# Mutations in a nanobody directed at a HypC/HybG/HupF chaperone

The target was a HypC/HybG/HupF family hydrogenase formation chaperone from the Terrabacteria group.

Target sequence: MCLGIPAMVIEKGDNNSAIVSVQDIKQKISIALVDVNIGDWVLVHAGFAINKLEEADAQETLQILKELEIL

Starting nanobody, numbered sequentially along the chain: QVQLVESGGGSVQAGGSLRLSCAASGNIAGGTLVGWFRQAPGKEREGVAALQRPPPRTYYADSVKGRFTVSLDNAKNTVYLQMNSLKPEDTALYYCAAFKLKEGGDEQWLKVEPYWGQGTQVTVSA

Folding the sequences together gives this model.
Amino acid sequence: MCLGIPAMVIEKGDNNSAIVSVQDIKQKISIALVDVNIGDWVLVHAGFAINKLEEADAQETLQILKELEIL
Amino acid sequence: QVQLVESGGGSVQAGGSLRLSCAASGNIAGGTLVGWFRQAPGKEREGVAALQRPPPRTYYADSVKGRFTVSLDNAKNTVYLQMNSLKPEDTALYYCAAFKLKEGGDEQWLKVEPYWGQGTQVTVSA
Repeated sequence: MCLGIPAMVIEKGDNNSAIVSVQDIKQKISIALVDVNIGDWVLVHAGFAINKLEEADAQETLQILKELEIL
Repeated sequence: QVQLVESGGGSVQAGGSLRLSCAASGNIAGGTLVGWFRQAPGKEREGVAALQRPPPRTYYADSVKGRFTVSLDNAKNTVYLQMNSLKPEDTALYYCAAFKLKEGGDEQWLKVEPYWGQGTQVTVSA
């Protein structure tokens, strides 16, 4: 599995959907694969939250992806 | 547990080439992002190039696109950075890093484990 993009869950919707924030940009994703709450950090791949991360891991990963110009 | 050792740095004239190697002593199989970073004196660390798998994908900073190539030799557990058309502004200490995904206690959680090498110096003279 590749290293996905960390995002914070800011809103939960219907039908296993959620709004996440990636660098202050909102995007709708599926949460069908993980049990999440608002404020949780998730790894996003192909429009899905695939796993949860602790905030420290998420922030470190985001910094690395920015430095590599992947984000 | 992974240890990374960079080699292949040195001095070269502008327009020259160098190939950096990053030998890993531990498992850097799938679920790993491996990247090259650099830092010049008085500047912030910046990303240079990265490779992730699966699926295999490469990424390059705009400043090195078309000149640098990242690659992986699975048999030797070694990542390379081929640096062509070098410029004085490429002068820096070059670091290899690996970022592995591991289970974080149950199947829904992951942790990201970072591993860093100590660096190899690249100096490009005008």

Every structure and binding effect described here was computed, and none was measured.

Mutant 1. With Q52->M/V112->R, the binder's engagement with the target was predicted to be severely impaired. In the starting design, the first incumbent, Q52 of CDR2 lay against the target's C2, and the backbone of V112 in CDR3 hydrogen-bonded to the target's D57. Arginine might have been expected to suit that acidic neighbor, but no reliable complex emerged.

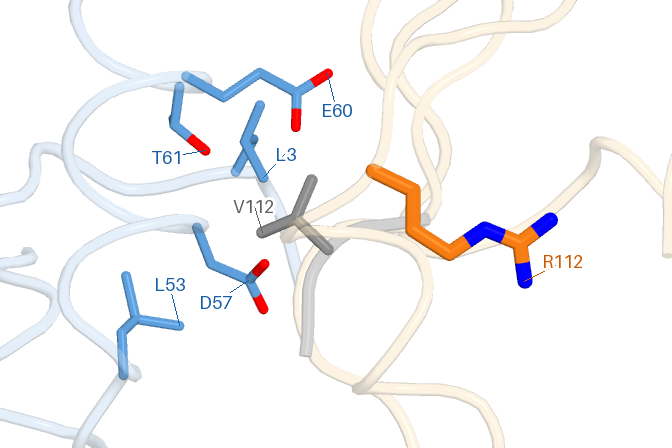
V112->R laid onto the incumbent's pose near target D57, E60 and T61, with the old side chain gray, the new one orange and target residues blue. Dashes in these pictures mark polar contacts in a single prediction; the text goes by what most predictions agree on, which may be fewer bonds.

Mutant 2. Introducing F99->Y/L110->F brought a steep decline in predicted binding. In CDR3, F99 had touched the target's helical I64, while L110 had rested on target N51 and paired its backbone with target K52. The mutant could not be placed with confidence. A hydroxyl beside a hydrophobic residue, or a rigid ring against the strand, may have fitted poorly.

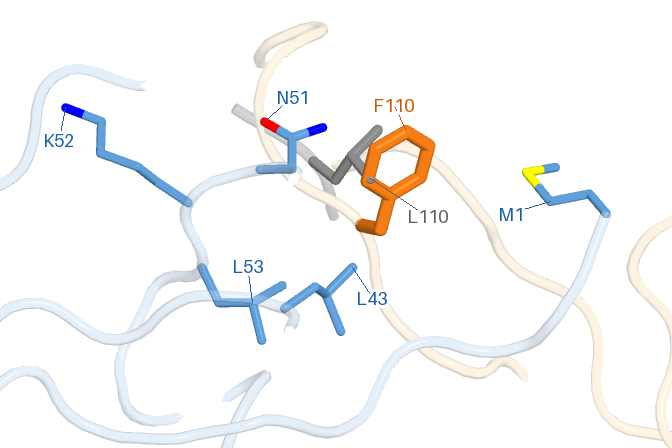
L110->F beside target L43, N51, K52 and L53.

Mutant 3. The L33->Y/F99->H variant showed much poorer predicted binding. The binder's L33, in CDR1, and F99 had made nonpolar contacts with the target's L3 and I64, respectively. Both replacements brought polar groups to these greasy sites, a possible reason why the model found no dependable arrangement.

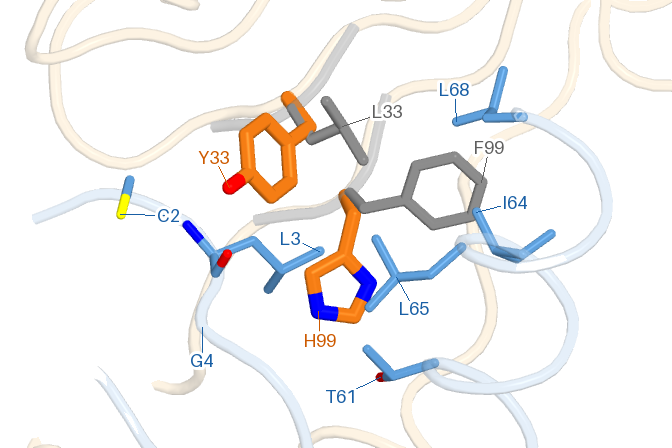
L33->Y/F99->H laid onto the incumbent's pose near target L3, I64 and L68.

Mutant 4. When the binder took on L33->V/K111->L/V112->L, its predicted engagement was greatly weakened, and its position became uncertain. Valine shortened the side chain that had met the target's L3. In CDR3, the mutations removed a positive charge that had grazed the target's D57 and enlarged the residue whose backbone bonded to it. These effects could not be separated.

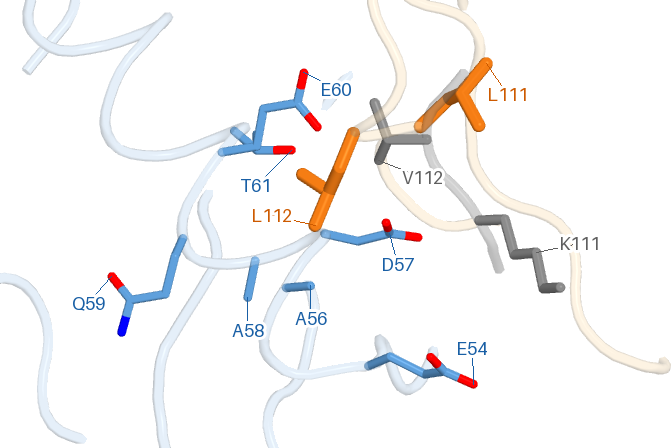
K111->L/V112->L laid onto the incumbent's pose near target E54, D57 and E60.

Mutant 5. Introducing G31->E/Y59->H/K111->E produced a large drop in predicted binding. G31 of CDR1 had shared a backbone hydrogen bond with the target's M1, and Y59 of CDR2 had leaned on target I70. No trustworthy complex remained to inspect, although repulsion between the new E111 and the target's D57 was one plausible cause.

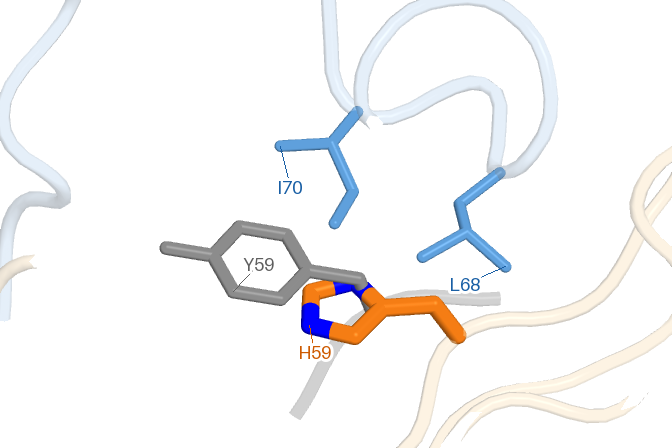
Y59->H beside target L68 and I70.

Mutant 6. The G31->R/L101->F variant showed better predicted binding and became the incumbent. R31 gave up glycine's backbone bond to target M1 and hydrogen-bonded to target N51. In CDR3, F101 kept leucine's contact with target L3 but lost that with L43. Elsewhere, the binder's F37, P55 and P114 gained contacts with the target's E67, C2 and E60, respectively, while binder E107 lost its backbone bond to target N51. Arginine's reach and the ring's broad nonpolar face may both have helped.

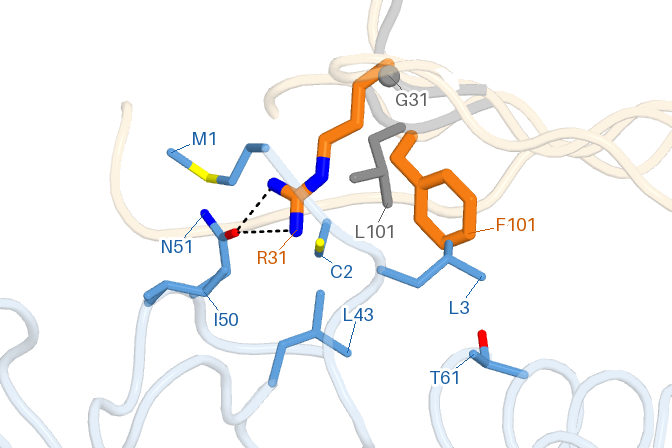
G31->R/L101->F among target M1, L3, L43 and N51.

Mutant 7. With P54->A/P55->H/E107->Y, engagement was predicted to suffer badly, and no binding mode was well supported. The two CDR2 prolines had met the target's N-terminus, P54 through backbone bonds to M1 and C2, and P55 by resting on C2. The binder's E107 had only brushed target N51. Removing both prolines may have loosened the loop.

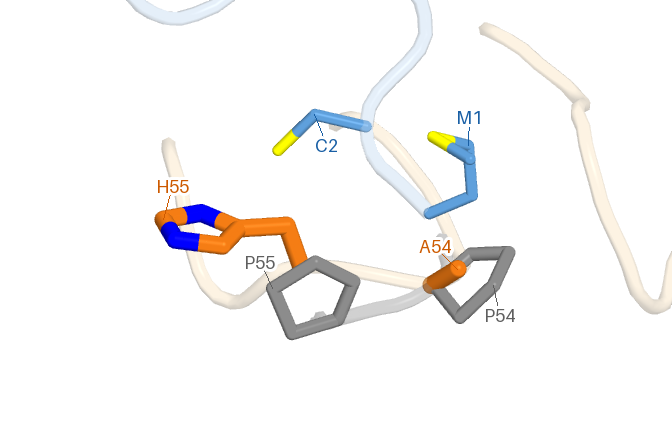
P54->A/P55->H beside target M1 and C2.

Mutant 8. Introducing L33->F/V112->T led to a sharp fall in predicted binding. The binder's F33 kept the contact with target L3 and also reached L68. T112 still lay against target D57, with hydrogen bonds to D57 and E60 in place of valine's backbone bond. These apparently richer contacts did not explain the loss.

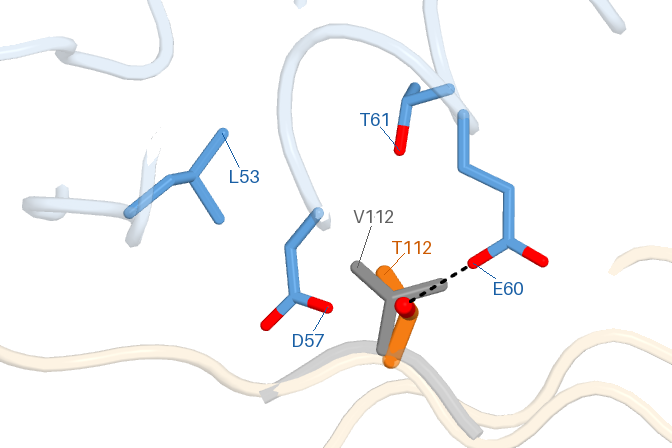
V112->T beside target D57, E60 and T61.

Mutant 9. The L33->I/P54->V variant showed poorer predicted binding. The binder's I33 still met target L3, but V54 lost proline's backbone bonds and only skimmed target C2. Binder F101 gained a contact with target T61, while framework F37 lost one with target I64. A weaker hold on the N-terminus may have contributed, as might isoleucine's different branching.

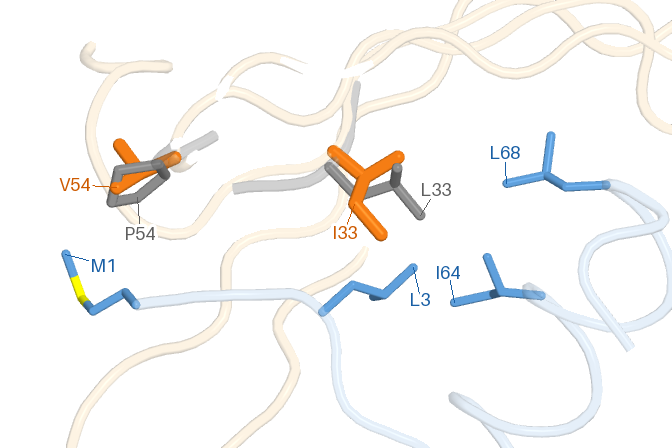
L33->I/P54->V near target M1, L3, I64 and L68.

Mutant 10. Once the binder carried L33->V/P54->D/F101->Y, its predicted engagement was heavily impaired. The mutations altered L33 and F101, which both lay on the target's L3, and put a charge where P54 had bonded to the target's first residues. Without a credible complex, the damage could not be traced to any one change.

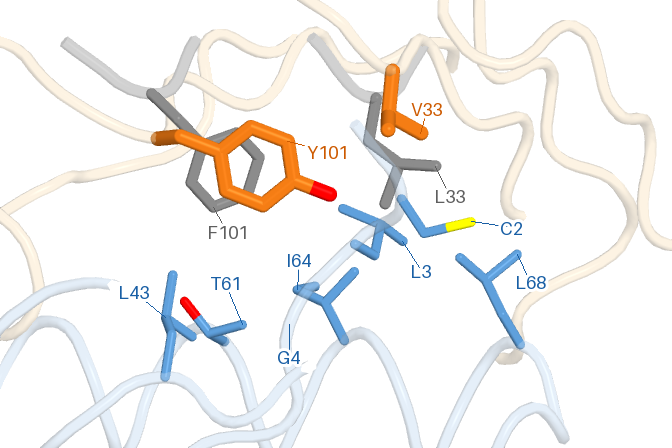
L33->V/F101->Y laid onto the incumbent's pose near target L3, L43 and T61.

Mutant 11. Introducing L33->W/Q108->N caused a major decline in predicted binding and left the pose unresolved. Q108 of CDR3 had touched the target's V34 and K52 and hydrogen-bonded to its D35, N51 and K52. The shorter, polar asparagine may have covered V34 less well, and tryptophan may have been too large for leucine's place beside target L3.

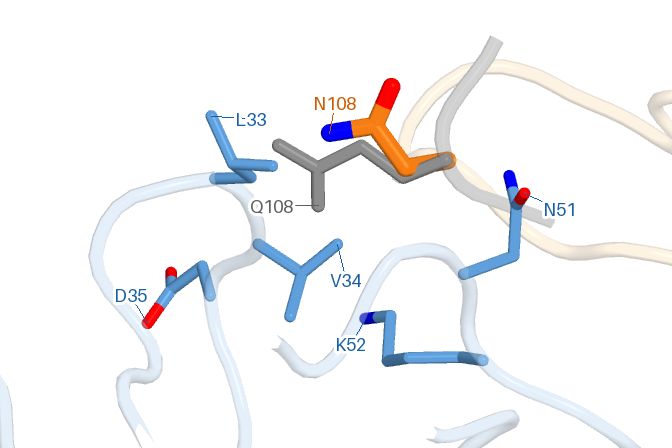
Q108->N beside target V34, D35, N51 and K52.

Mutant 12. The Y59->N/F101->Y variant showed essentially unchanged predicted binding, and the incumbent stayed. The binder's N59 retained the contact with target I70. Y101 remained on target L3 and added a contact and a hydrogen bond with target T61, while binder F37 and P55 lost their contacts with target E67 and C2. Tyrosine at 101 thus seemed tolerable, which cast suspicion on the other mutations in mutant 10.

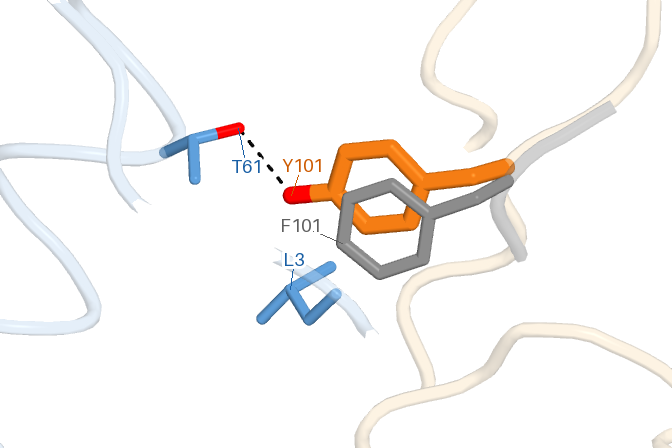
F101->Y beside target L3 and T61.

Mutant 13. With Q108->D/W109->Y/V112->T, engagement was predicted to be far weaker, and the model settled on no firm placement. All three sites lay in the stretch of CDR3 that followed the target's strand toward D57, with W109 spread over target K52, L53 and E54. A smaller ring at 109 and a charge near the target's nonpolar V34 were possible liabilities, and threonine at 112 had already accompanied a loss.

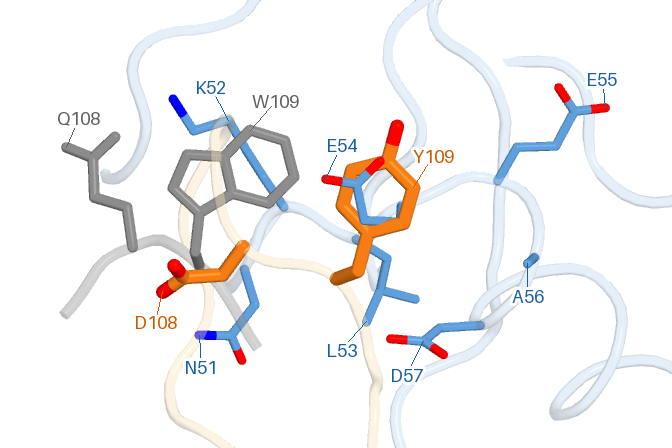
Q108->D/W109->Y laid onto the incumbent's pose along target N51, K52, L53 and E54.

Mutant 14. Introducing R31->K/P55->T brought no real shift in predicted binding, so neither mutation was kept. K31 lost arginine's hydrogen bond to target N51 and just grazed target C2, while T55 traded proline's contact with C2 for a faint one with M1. The binder's E107 regained its backbone bond to target N51, perhaps in compensation. Arginine's bond therefore appeared dispensable.

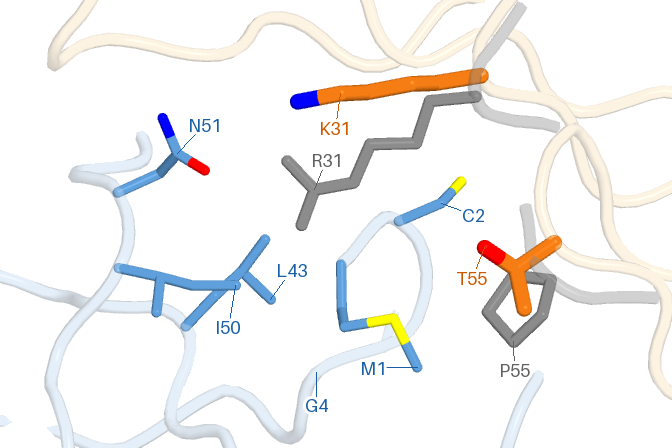
R31->K/P55->T near target M1, C2 and N51.

Mutant 15. The Y59->F/Q108->L/L110->I variant showed stronger predicted binding and replaced the incumbent. F59 stayed on target I70 without the hydroxyl. L108 shed glutamine's side-chain hydrogen bonds but kept the contact with target V34 and the backbone bonds to N51 and K52. I110 preserved leucine's contacts along that strand and also reached target L43. Binder F101 gained target T61, and binder P55 left target C2. Better nonpolar packing around an intact backbone pairing was a reasonable explanation, though no mutation was tested alone.

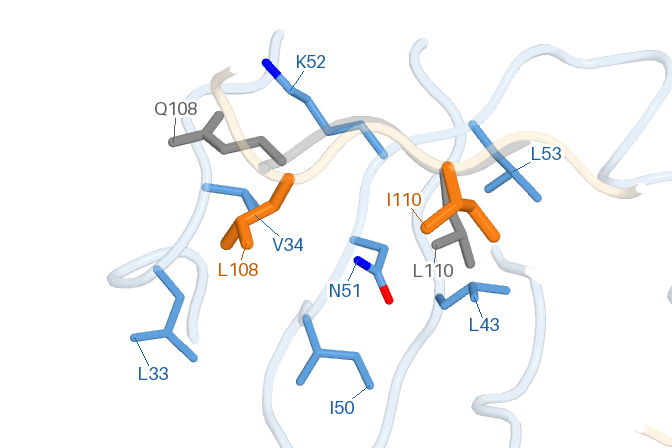
Q108->L/L110->I against target V34, L43, N51, K52 and L53.

Mutant 16. When the binder took on F101->M/V112->A, its predicted engagement dropped drastically. F101 had bridged the target's L3 and T61, and V112 had sat against target D57. A flexible chain in place of the ring and a lone methyl in place of valine may have filled these sites poorly, but the modelled complex was too uncertain to show it.

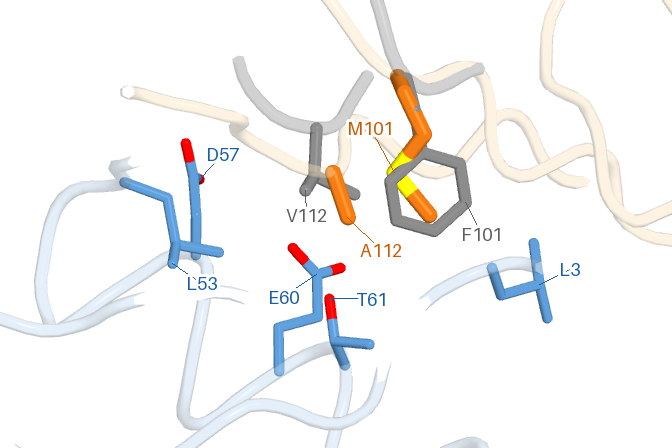
F101->M/V112->A laid onto the incumbent's pose near target L3, D57 and T61.

Mutant 17. Introducing P55->R/F99->M gave a large decline in predicted binding. The binder's P55 had rested on target M1, whereas R55 found no lasting partner, and binder R31 lost a hydrogen bond to the backbone of target L3. M99 kept the contact with target I64 and added T61. Either a disturbed N-terminal grip or the loss of the ring at 99 could have been responsible.

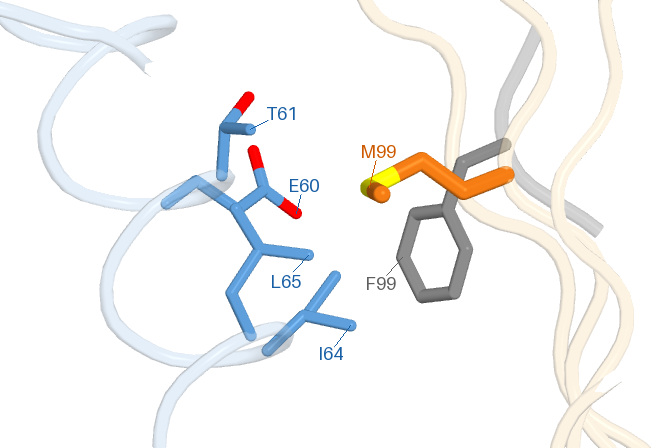
F99->M beside target T61, I64 and L65.

Mutant 18. The P54->Y/P55->Y/W109->K variant showed far poorer predicted binding, with no convincing pose. Bulky rings replaced the prolines beside the target's M1 and C2, which P54 had touched only lightly in this incumbent. Lysine removed the broad indole that had covered target K52 to E54, and may have been repelled by K52.

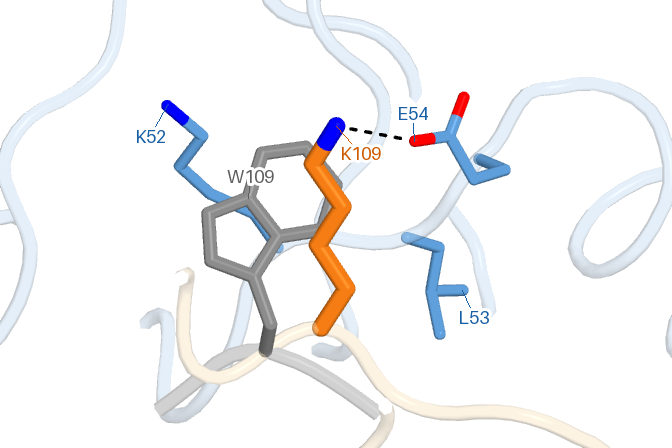
W109->K beside target K52, L53 and E54.

Mutant 19. With F99->M/I110->R, engagement was predicted to be profoundly impaired, and no reliable complex was obtained. The binder's I110 had nestled among the target's L43, N51 and L53, a largely nonpolar site where a charge would probably be costly. The ring facing target I64 was also lost again, so the cause remained ambiguous.

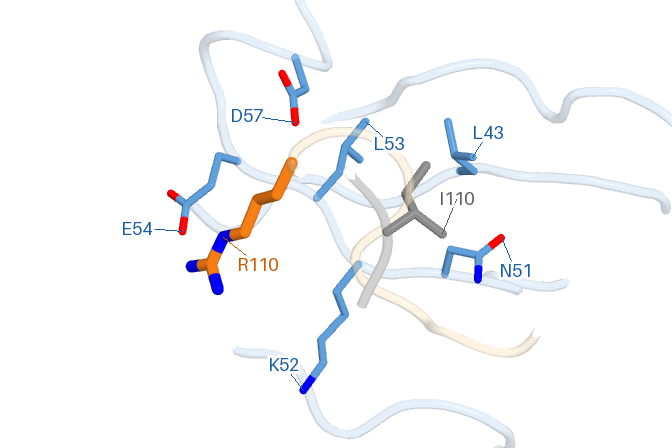
I110->R laid onto the incumbent's pose near target L43, N51 and L53.

The best design was mutant 15, which carried G31->R/Y59->F/L101->F/Q108->L/L110->I. It was predicted to bind better than the starting nanobody, and its interface was modelled with confidence.

Final sequence: QVQLVESGGGSVQAGGSLRLSCAASGNIAGRTLVGWFRQAPGKEREGVAALQRPPPRTFYADSVKGRFTVSLDNAKNTVYLQMNSLKPEDTALYYCAAFKFKEGGDELWIKVEPYWGQGTQVTVSA

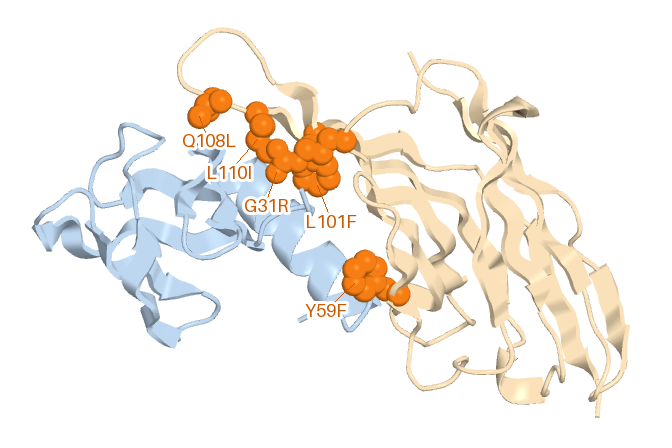
The final complex, with the target pale blue, the binder pale orange and the side chains that differ from the start shown as orange spheres.

Along the target's strand, the predictions favored a CDR3 that paired its backbone with N51 and K52 and added nonpolar side chains. Leucine at binder position 108 met target V34, tryptophan at 109 covered K52 to E54, and isoleucine at 110 fitted between L43 and L53. Binder K111 formed a salt bridge with target D57, and V112 lay against the same residue.

On the target's helix, the favored binder placed F37, F99 and W116 against I64, and L33, F37 and A50 against L68. Its framework R45 and G47, never varied, held target E67 by a salt bridge and a backbone bond. Target L3 was best met by leucine at binder position 33 and phenylalanine at 101, with tyrosine apparently tolerated at 101. Positions 31, 55 and 59 of the binder were more forgiving, accepting lysine, threonine and asparagine, respectively, in paired mutations.

The predictions argued against replacing the binder's L33, P54, F99, W109 or V112, and against a ring or a charge at 110, since every such mutant lost ground. Those mutations always came with others, so each warning remained provisional. Overall, the models favored snug hydrophobic contacts around preserved backbone hydrogen bonds, and extra contacts alone did not ensure better predicted binding.